Designing a nanobody against a bacterial TfoX C-terminal domain-containing protein

Target sequence: MLRKGFQDRTVVSQSKGKLRNIGPVSLKWLVEIGVESVSDLEQIGSVEAFCKVRAMGHNPSLNFLYALEGALLDIDWRELSLEECASLRKSVAGIK

Starting nanobody: EVQLVESGGGLVQAGGSLRLSCAASGSTGITLIERWYRQAPGKQRELVASIYLDGVLSYVDSVKGRFTISRDNAENTLYLQMNSLKPEDTAVYYCWDLRVSPGLPNYWGQGTQVTVSS

The predicted pose of the binder on its target:
Amino acid sequence: MLRKGFQDRTVVSQSKGKLRNIGPVSLKWLVEIGVESVSDLEQIGSVEAFCKVRAMGHNPSLNFLYALEGALLDIDWRELSLEECASLRKSVAGIK
Amino acid sequence: EVQLVESGGGLVQAGGSLRLSCAASGSTGITLIERWYRQAPGKQRELVASIYLDGVLSYVDSVKGRFTISRDNAENTLYLQMNSLKPEDTAVYYCWDLRVSPGLPNYWGQGTQVTVSS
Repeated sequence: MLRKGFQDRTVVSQSKGKLRNIGPVSLKWLVEIGVESVSDLEQIGSVEAFCKVRAMGHNPSLNFLYALEGALLDIDWRELSLEECASLRKSVAGIK
Repeated sequence: EVQLVESGGGLVQAGGSLRLSCAASGSTGITLIERWYRQAPGKQRELVASIYLDGVLSYVDSVKGRFTISRDNAENTLYLQMNSLKPEDTAVYYCWDLRVSPGLPNYWGQGTQVTVSS
């Protein structure tokens, strides 16, 4: 029987909600604040997501902030300009 | 509460131009980031352009050189000037903003339809 056909199905939520640039540890942090998909990240935004993870007592790096913005832009975060990265840093510095 | 209302969409031929507006009303804080998103039929919503708090502009590659995001502080209105429109720009366009006011949610508007015919 065709049990392999059922196993060939990919999890649709992973393909729709995949967060580019985000590794397993960072994904756990995002799940803790209710961010499980790109749509959830679009709602909250990169800056607020970073700040909420920090407020929970984690110590996210600035690379995490850039990774979130890259996910929204659908690019590798290393493609962000120096000006974009500097602006993101200023935004998180304005929120306690 | 803050409400965002997009307008300026419509039907336009390829090569044409449109200017979208996003008017913010209600109690507002200091704006940190403002963005335009779009969603084409059957596709995921995608970021188009952003203004960061210091005025730095960011665009996705598919619109660079054709679209311009801007803000009129006196009117509390965000704009997206769209030039050299292509059929692939057909989508519902949404604005989004982040403001520094503890407890205020980030908001979406209802969207405005842009249809570019070939």

The site is mostly helical, mixing acidic target residues such as Glu42, Glu69 and Glu84 with hydrophobic ones such as Val47, Leu88 and Ile95. Numbering runs sequentially along each chain, not by an antibody scheme, and every edited residue is the binder's. All structures and outcomes here are computed predictions, untested by experiment.

1. Arg35 in CDR1 forms a hydrogen bond to target Ser46 and a salt bridge with target Glu69. Where does Arg35→Phe land relative to the starting design? Prediction: Far below it. No reliable complex emerges, probably because phenylalanine offers neither the charge nor the hydrogen-bond donors.

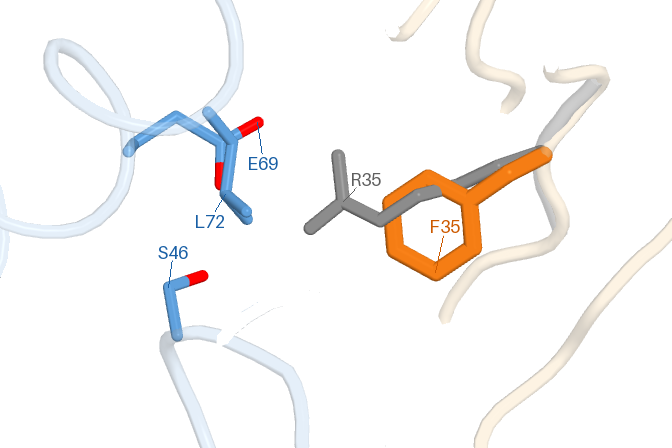
Arg35→Phe overlaid on the earlier pose, with the old side chain gray, the new one orange, and target Ser46, Glu69 and Leu72 blue. These views use one predicted model apiece and draw its polar contacts as dashes; the description keeps to bonds found in a majority of the models.

2. Leu53 in CDR2 rests against target Lys90 and Ser91. With Leu53→Trp, does the nanobody bind the target better or worse than the best design so far? Prediction: Much worse. The binder's placement becomes uncertain, and the indole may be too bulky against this helix.

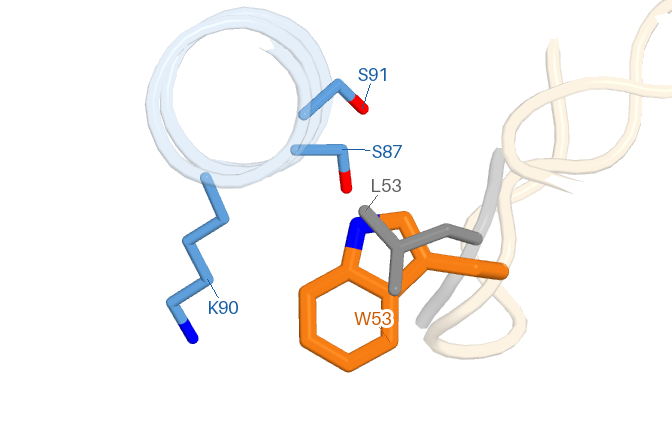
Leu53→Trp beside target Ser87, Lys90 and Ser91.

3. Tyr52 in CDR2 hydrogen-bonds to target Glu69 and lies against target Glu69, Glu84, Ser87 and Leu88. What happens to affinity with Tyr52→Ser? Prediction: It falls sharply. No convincing complex remains, plausibly because serine leaves the ring's space empty.

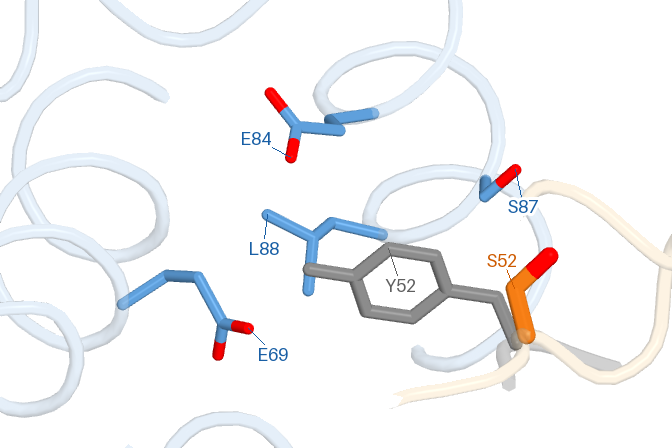
Tyr52→Ser overlaid on the earlier pose, with target Glu69, Glu84, Ser87 and Leu88.

4. Does Arg35→Trp, replacing the partner of target Ser46 and Glu69, help, hurt or make no difference? Prediction: It hurts badly. The binder has no settled position, and a large, neutral ring seems a poor substitute for arginine opposite a carboxylate.

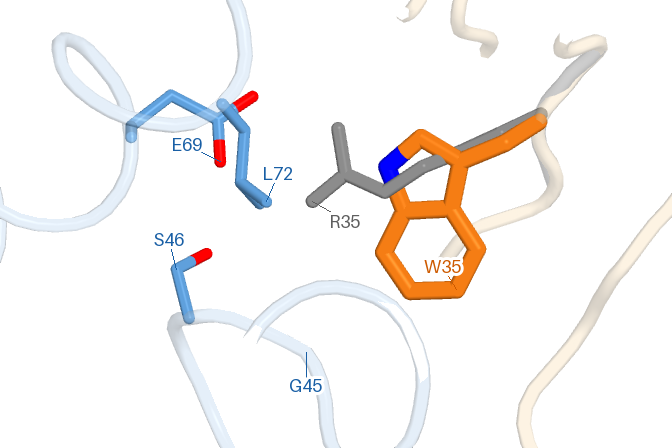
Arg35→Trp overlaid on the earlier pose, with target Gly45, Ser46, Glu69 and Leu72.

5. Tyr52→Asn puts an amide where the ring meets target Glu69, Glu84, Ser87 and Leu88. Does the target get a stronger partner? Prediction: No, a far weaker one. Docking is unreliable, suggesting that a short polar group cannot replace the ring's packing.

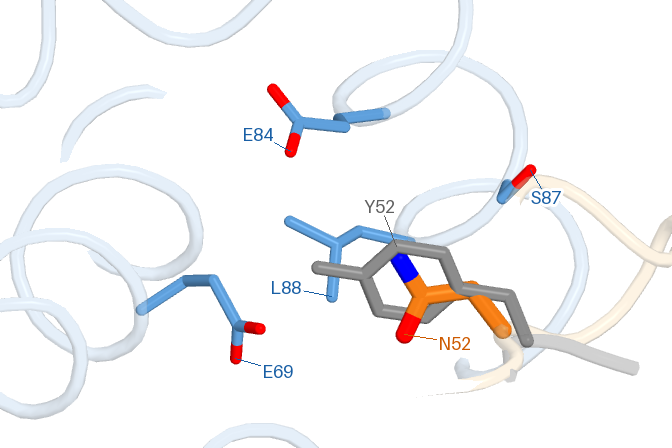
Tyr52→Asn overlaid on the earlier pose, with target Glu69, Glu84, Ser87 and Leu88.

6. Is Tyr52→Ile, exchanging the same ring beside target Glu69 and Leu88 for a branched hydrocarbon, likely to gain or lose affinity? Prediction: Likely to lose a great deal. No dependable complex appears, so flat shape may matter here as well as hydrophobicity.

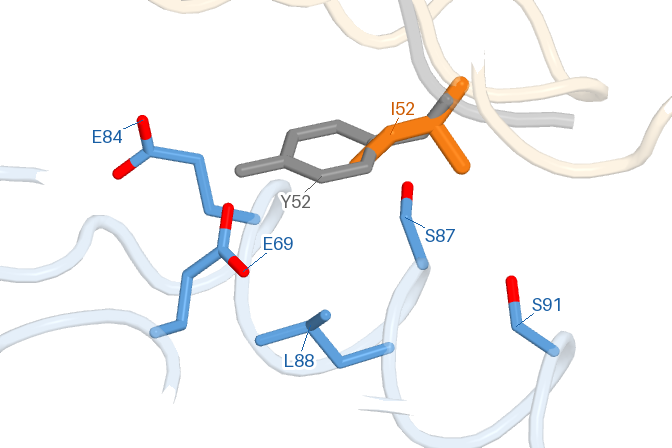
Tyr52→Ile overlaid on the earlier pose, with target Glu69, Glu84, Ser87, Leu88 and Ser91.

7. Asn106 in CDR3 hydrogen-bonds to target Glu48 and, through its backbone, to target Gln43. Where does Asn106→Val land relative to the best design so far, still the starting one? Prediction: Far below it. The complex is poorly defined, perhaps because a nonpolar side chain branching near the backbone sits awkwardly among these polar neighbours.

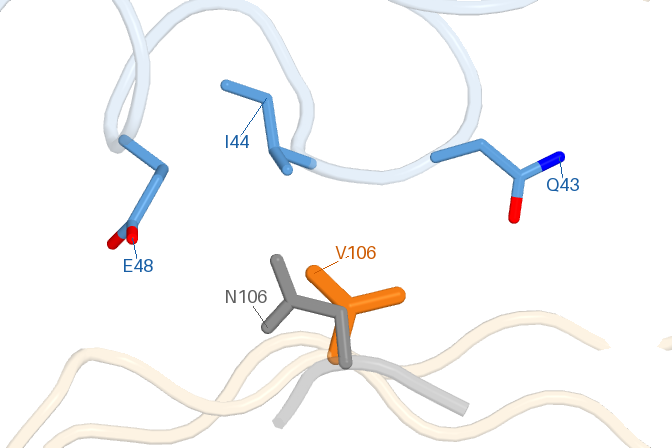
Asn106→Val near target Gln43, Ile44 and Glu48.

8. Leu32 in CDR1 touches target Ile95. Does Leu32→Tyr leave the nanobody holding the target more tightly or less? Prediction: Neither; binding looks about equal. Tyrosine keeps that contact and also reaches target Ser91 and Gly94, but the wider contact apparently adds little. The edit is not carried forward.

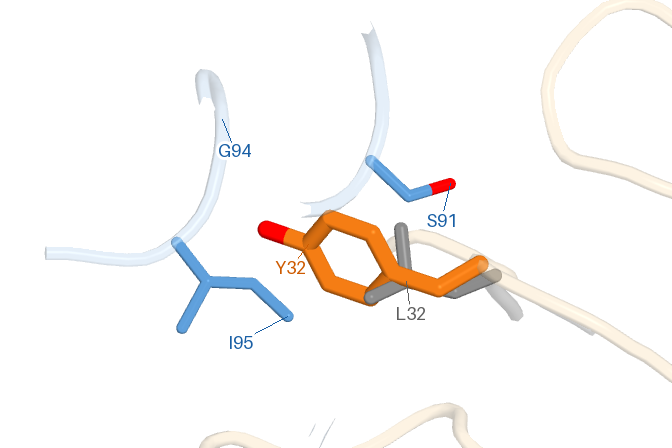
Leu32→Tyr beside target Ser91, Gly94 and Ile95.

9. Ile33 in CDR1 sits against target Val47. What happens to affinity with Ile33→His? Prediction: It drops steeply. The binder cannot be placed reliably, and a polar imidazole probably suits valine less well than isoleucine does.

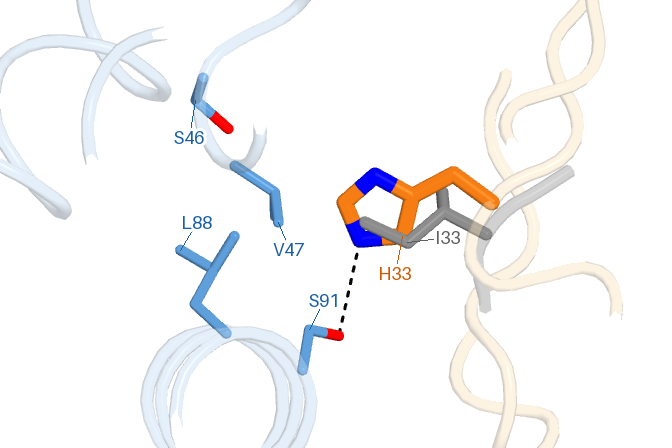
Ile33→His near target Ser46, Val47, Leu88 and Ser91.

10. Val56 in CDR2 leans on target Glu83 and Glu84. Is Val56→Ser helpful, harmful or neutral? Prediction: Very harmful. No clear binding mode survives. Glutamates have hydrocarbon stems, which valine may cover better than serine can.

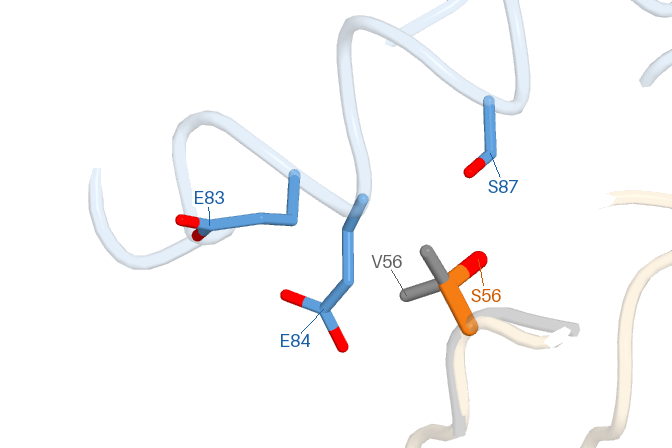
Val56→Ser overlaid on the earlier pose, with target Glu83, Glu84 and Ser87.

11. Asp54 in CDR2 touches and hydrogen-bonds to target Ser87, and forms a salt bridge with target Lys90. Does Asp54→Ser make a stronger partner? Prediction: No, a much weaker one. The complex becomes doubtful, plausibly for want of a negative charge facing the lysine.

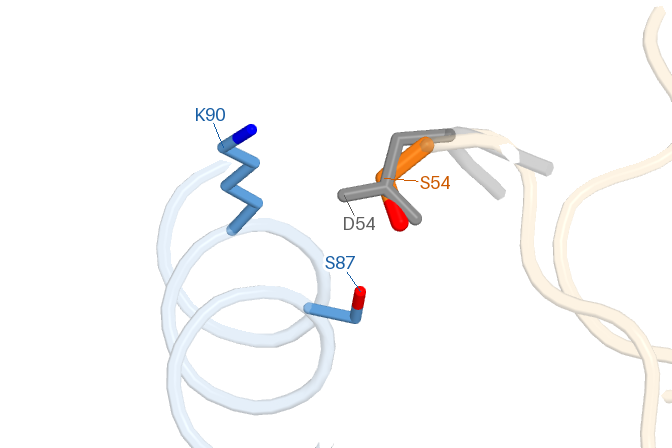
Asp54→Ser overlaid on the earlier pose, with target Ser87 and Lys90.

12. Trp96 in CDR3 covers target Gly45 and hydrogen-bonds to the backbone of target Glu42 and Gln43. Is Trp96→Phe likely to gain or lose affinity? Prediction: Likely to lose heavily. No trustworthy arrangement is found, possibly because phenylalanine lacks a ring NH to offer the backbone carbonyls.

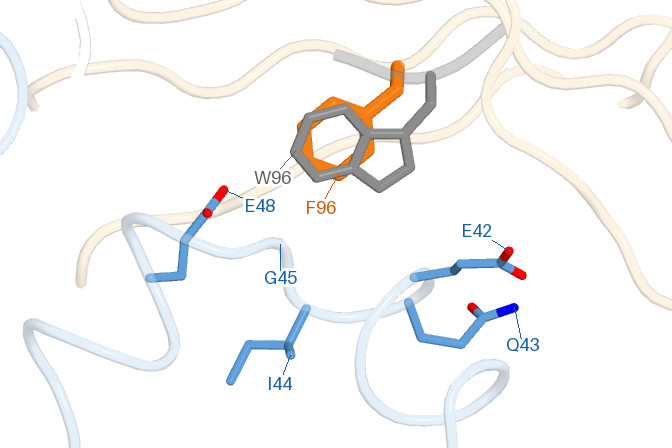
Trp96→Phe near target Glu42, Gln43, Ile44, Gly45 and Glu48.

13. Where does Ile33→Trp, enlarging the side chain that meets target Val47, land relative to the best design so far? Prediction: Far below it. Docking is uncertain, as with histidine, suggesting that this spot prefers a compact aliphatic group to a ring.

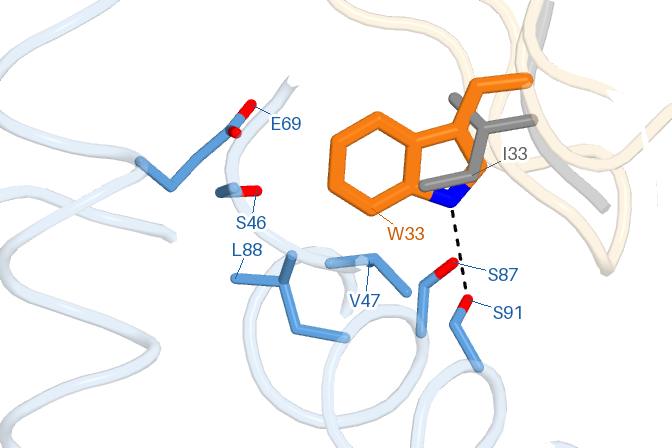
Ile33→Trp among target Ser46, Val47, Glu69, Ser87, Leu88 and Ser91.

14. Asn106→His changes the residue hydrogen-bonded to target Gln43 and Glu48. Does this design bind the target better or worse than the best design so far? Prediction: Better, and the edit is carried forward. His106 keeps the backbone hydrogen bond and now rests against target Gln43, while the bond to target Glu48 disappears. That bond thus looks dispensable, and histidine may succeed where valine fails by adding packing while staying polar.

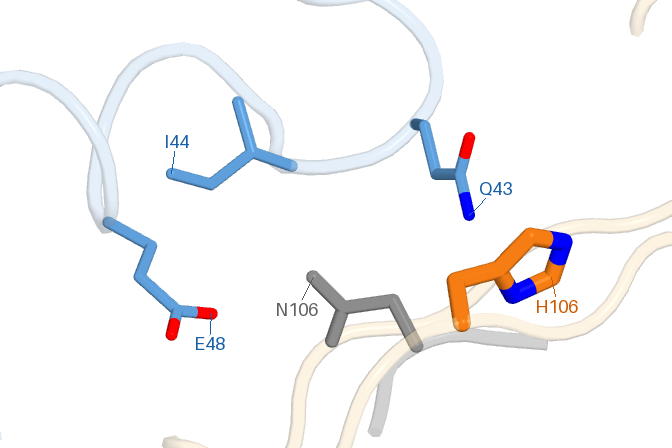
Asn106→His near target Gln43, Ile44 and Glu48.

15. With His106 in place, what happens to affinity when Trp96→His replaces the indole that meets target Gly45 and the backbone of target Glu42 and Gln43? Prediction: It falls. Of those contacts, His96 keeps only the hydrogen bond to Gln43, and the binder shifts. Binder Arg45 gains a salt bridge with target Glu42, but binder Arg35, Leu53 and Leu98 lose their respective contacts with target Ser46, Lys90 and Val47. Histidine's ring NH may explain why it costs less than phenylalanine, though the ring seems too small to hold the original fit. Trp96 stays.

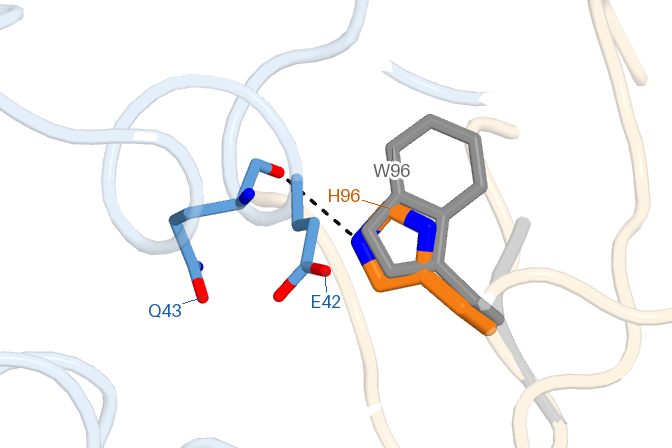
Trp96→His with the old binder overlaid on the new pose, beside target Glu42 and Gln43.

16. Does Arg35→Ser, shortening the side chain that reaches target Ser46 and Glu69, help, hurt or change nothing? Prediction: It hurts severely. There is no credible complex; serine is polar, but uncharged and probably too short.

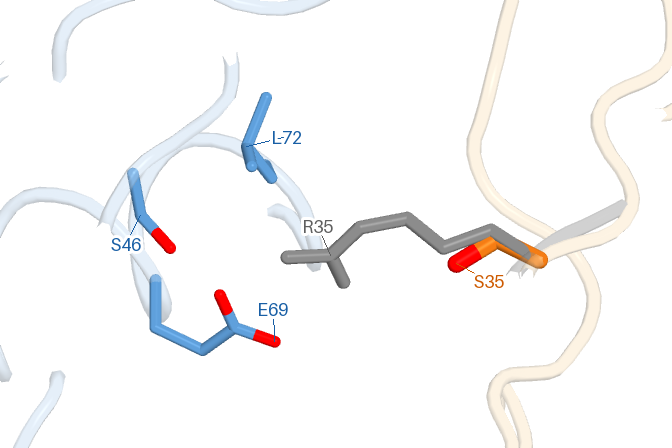
Arg35→Ser overlaid on the earlier pose, with target Ser46, Glu69 and Leu72.

17. Ser58 in CDR2 touches and hydrogen-bonds to target Glu84. Does Ser58→Gly give the target a stronger partner than the best design so far? Prediction: No, a far weaker one. The binder's position is unresolved, which could reflect the missing hydroxyl, a looser backbone or both.

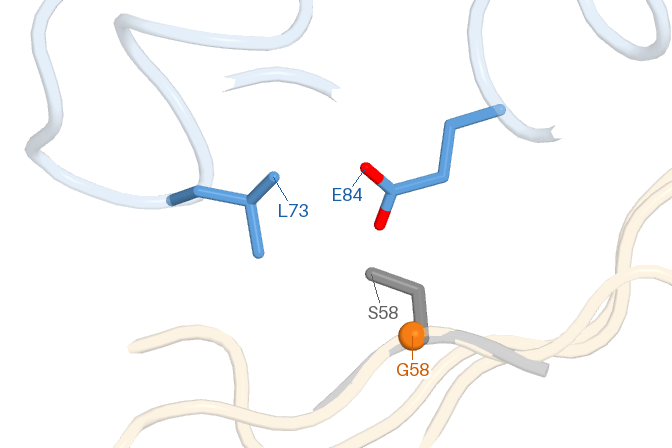
Ser58→Gly overlaid on the earlier pose, with target Leu73 and Glu84.

18. Tyr52→Phe removes the hydroxyl bonded to target Glu69 from the ring lying against target Glu69, Glu84, Ser87 and Leu88. Is it likely to gain or lose affinity? Prediction: Likely to gain, and the edit is kept. Phe52 stays against target Ser87 and Leu88 but leaves the glutamates. Binder Leu32, Ile33 and Pro102 newly touch target Gly94, Ser91 and Glu48 respectively, while binder Leu53 parts from target Lys90. Given the serine, asparagine and isoleucine results, the ring appears to be what matters, and shedding the hydroxyl may let nearby loops settle closer.

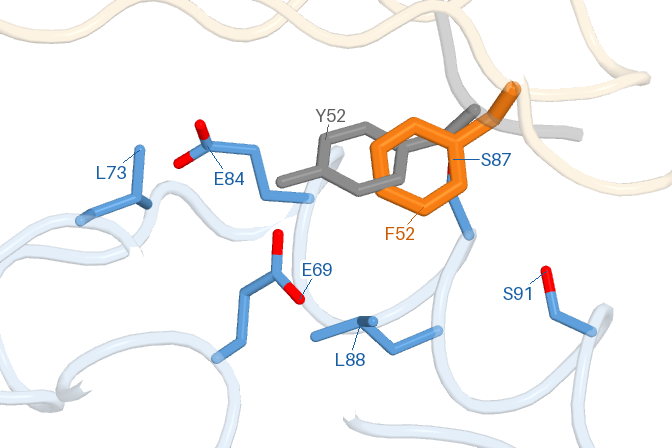
Tyr52→Phe among target Glu69, Leu73, Glu84, Ser87, Leu88 and Ser91.

19. Arg35→Lys offers target Ser46 and Glu69 a different positively charged partner. Where does it land relative to the best design so far? Prediction: Far below it. No reliable complex forms, so charge alone seems insufficient. Arginine's longer reach and broad guanidinium group may be needed to engage both residues.

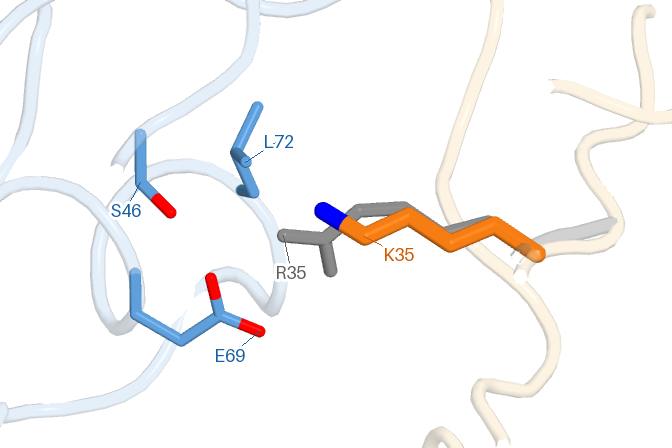
Arg35→Lys overlaid on the earlier pose, with target Ser46, Glu69 and Leu72.

The best design overall carries Asn106→His and Tyr52→Phe. It is predicted to bind far better than the starting nanobody, with a confidently modelled interface.

Final nanobody: EVQLVESGGGLVQAGGSLRLSCAASGSTGITLIERWYRQAPGKQRELVASIFLDGVLSYVDSVKGRFTISRDNAENTLYLQMNSLKPEDTAVYYCWDLRVSPGLPHYWGQGTQVTVSS

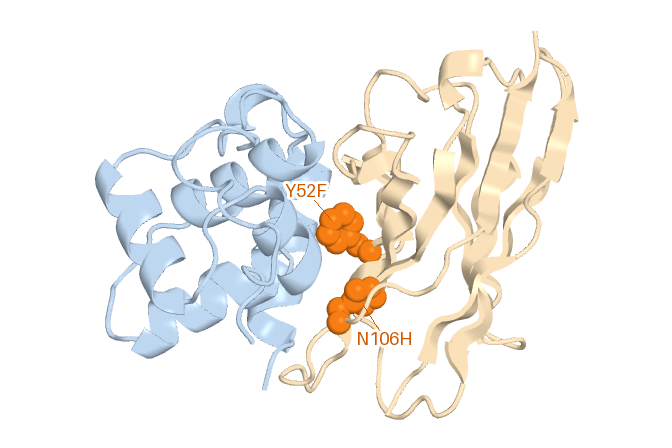
The whole final complex, with the target pale blue, the binder pale orange, and binder Phe52 and His106 as orange spheres.

What does this target want from a binder? The predictions favor precisely matched polar anchors: binder Arg35 facing target Ser46 and Glu69, binder Asp54 facing target Ser87 and Lys90, binder Ser58 at target Glu84, and binder Trp96 offering a large ring and an NH to the backbone of target Glu42 and Gln43.

Around these, they favor an aromatic ring at binder position 52, preferably phenylalanine, against target Ser87 and Leu88, and histidine at 106 beside target Gln43. Both retained edits give up a side-chain hydrogen bond, so not every modelled bond needs preserving. Binder positions 33, 53 and 56 do best with their original aliphatic side chains, while 32 accepts leucine or tyrosine. The predictions argue against replacing Arg35 even with lysine, shrinking the other anchors or Val56, removing the ring at 52, adding rings at 33 or 53, and placing valine at 106.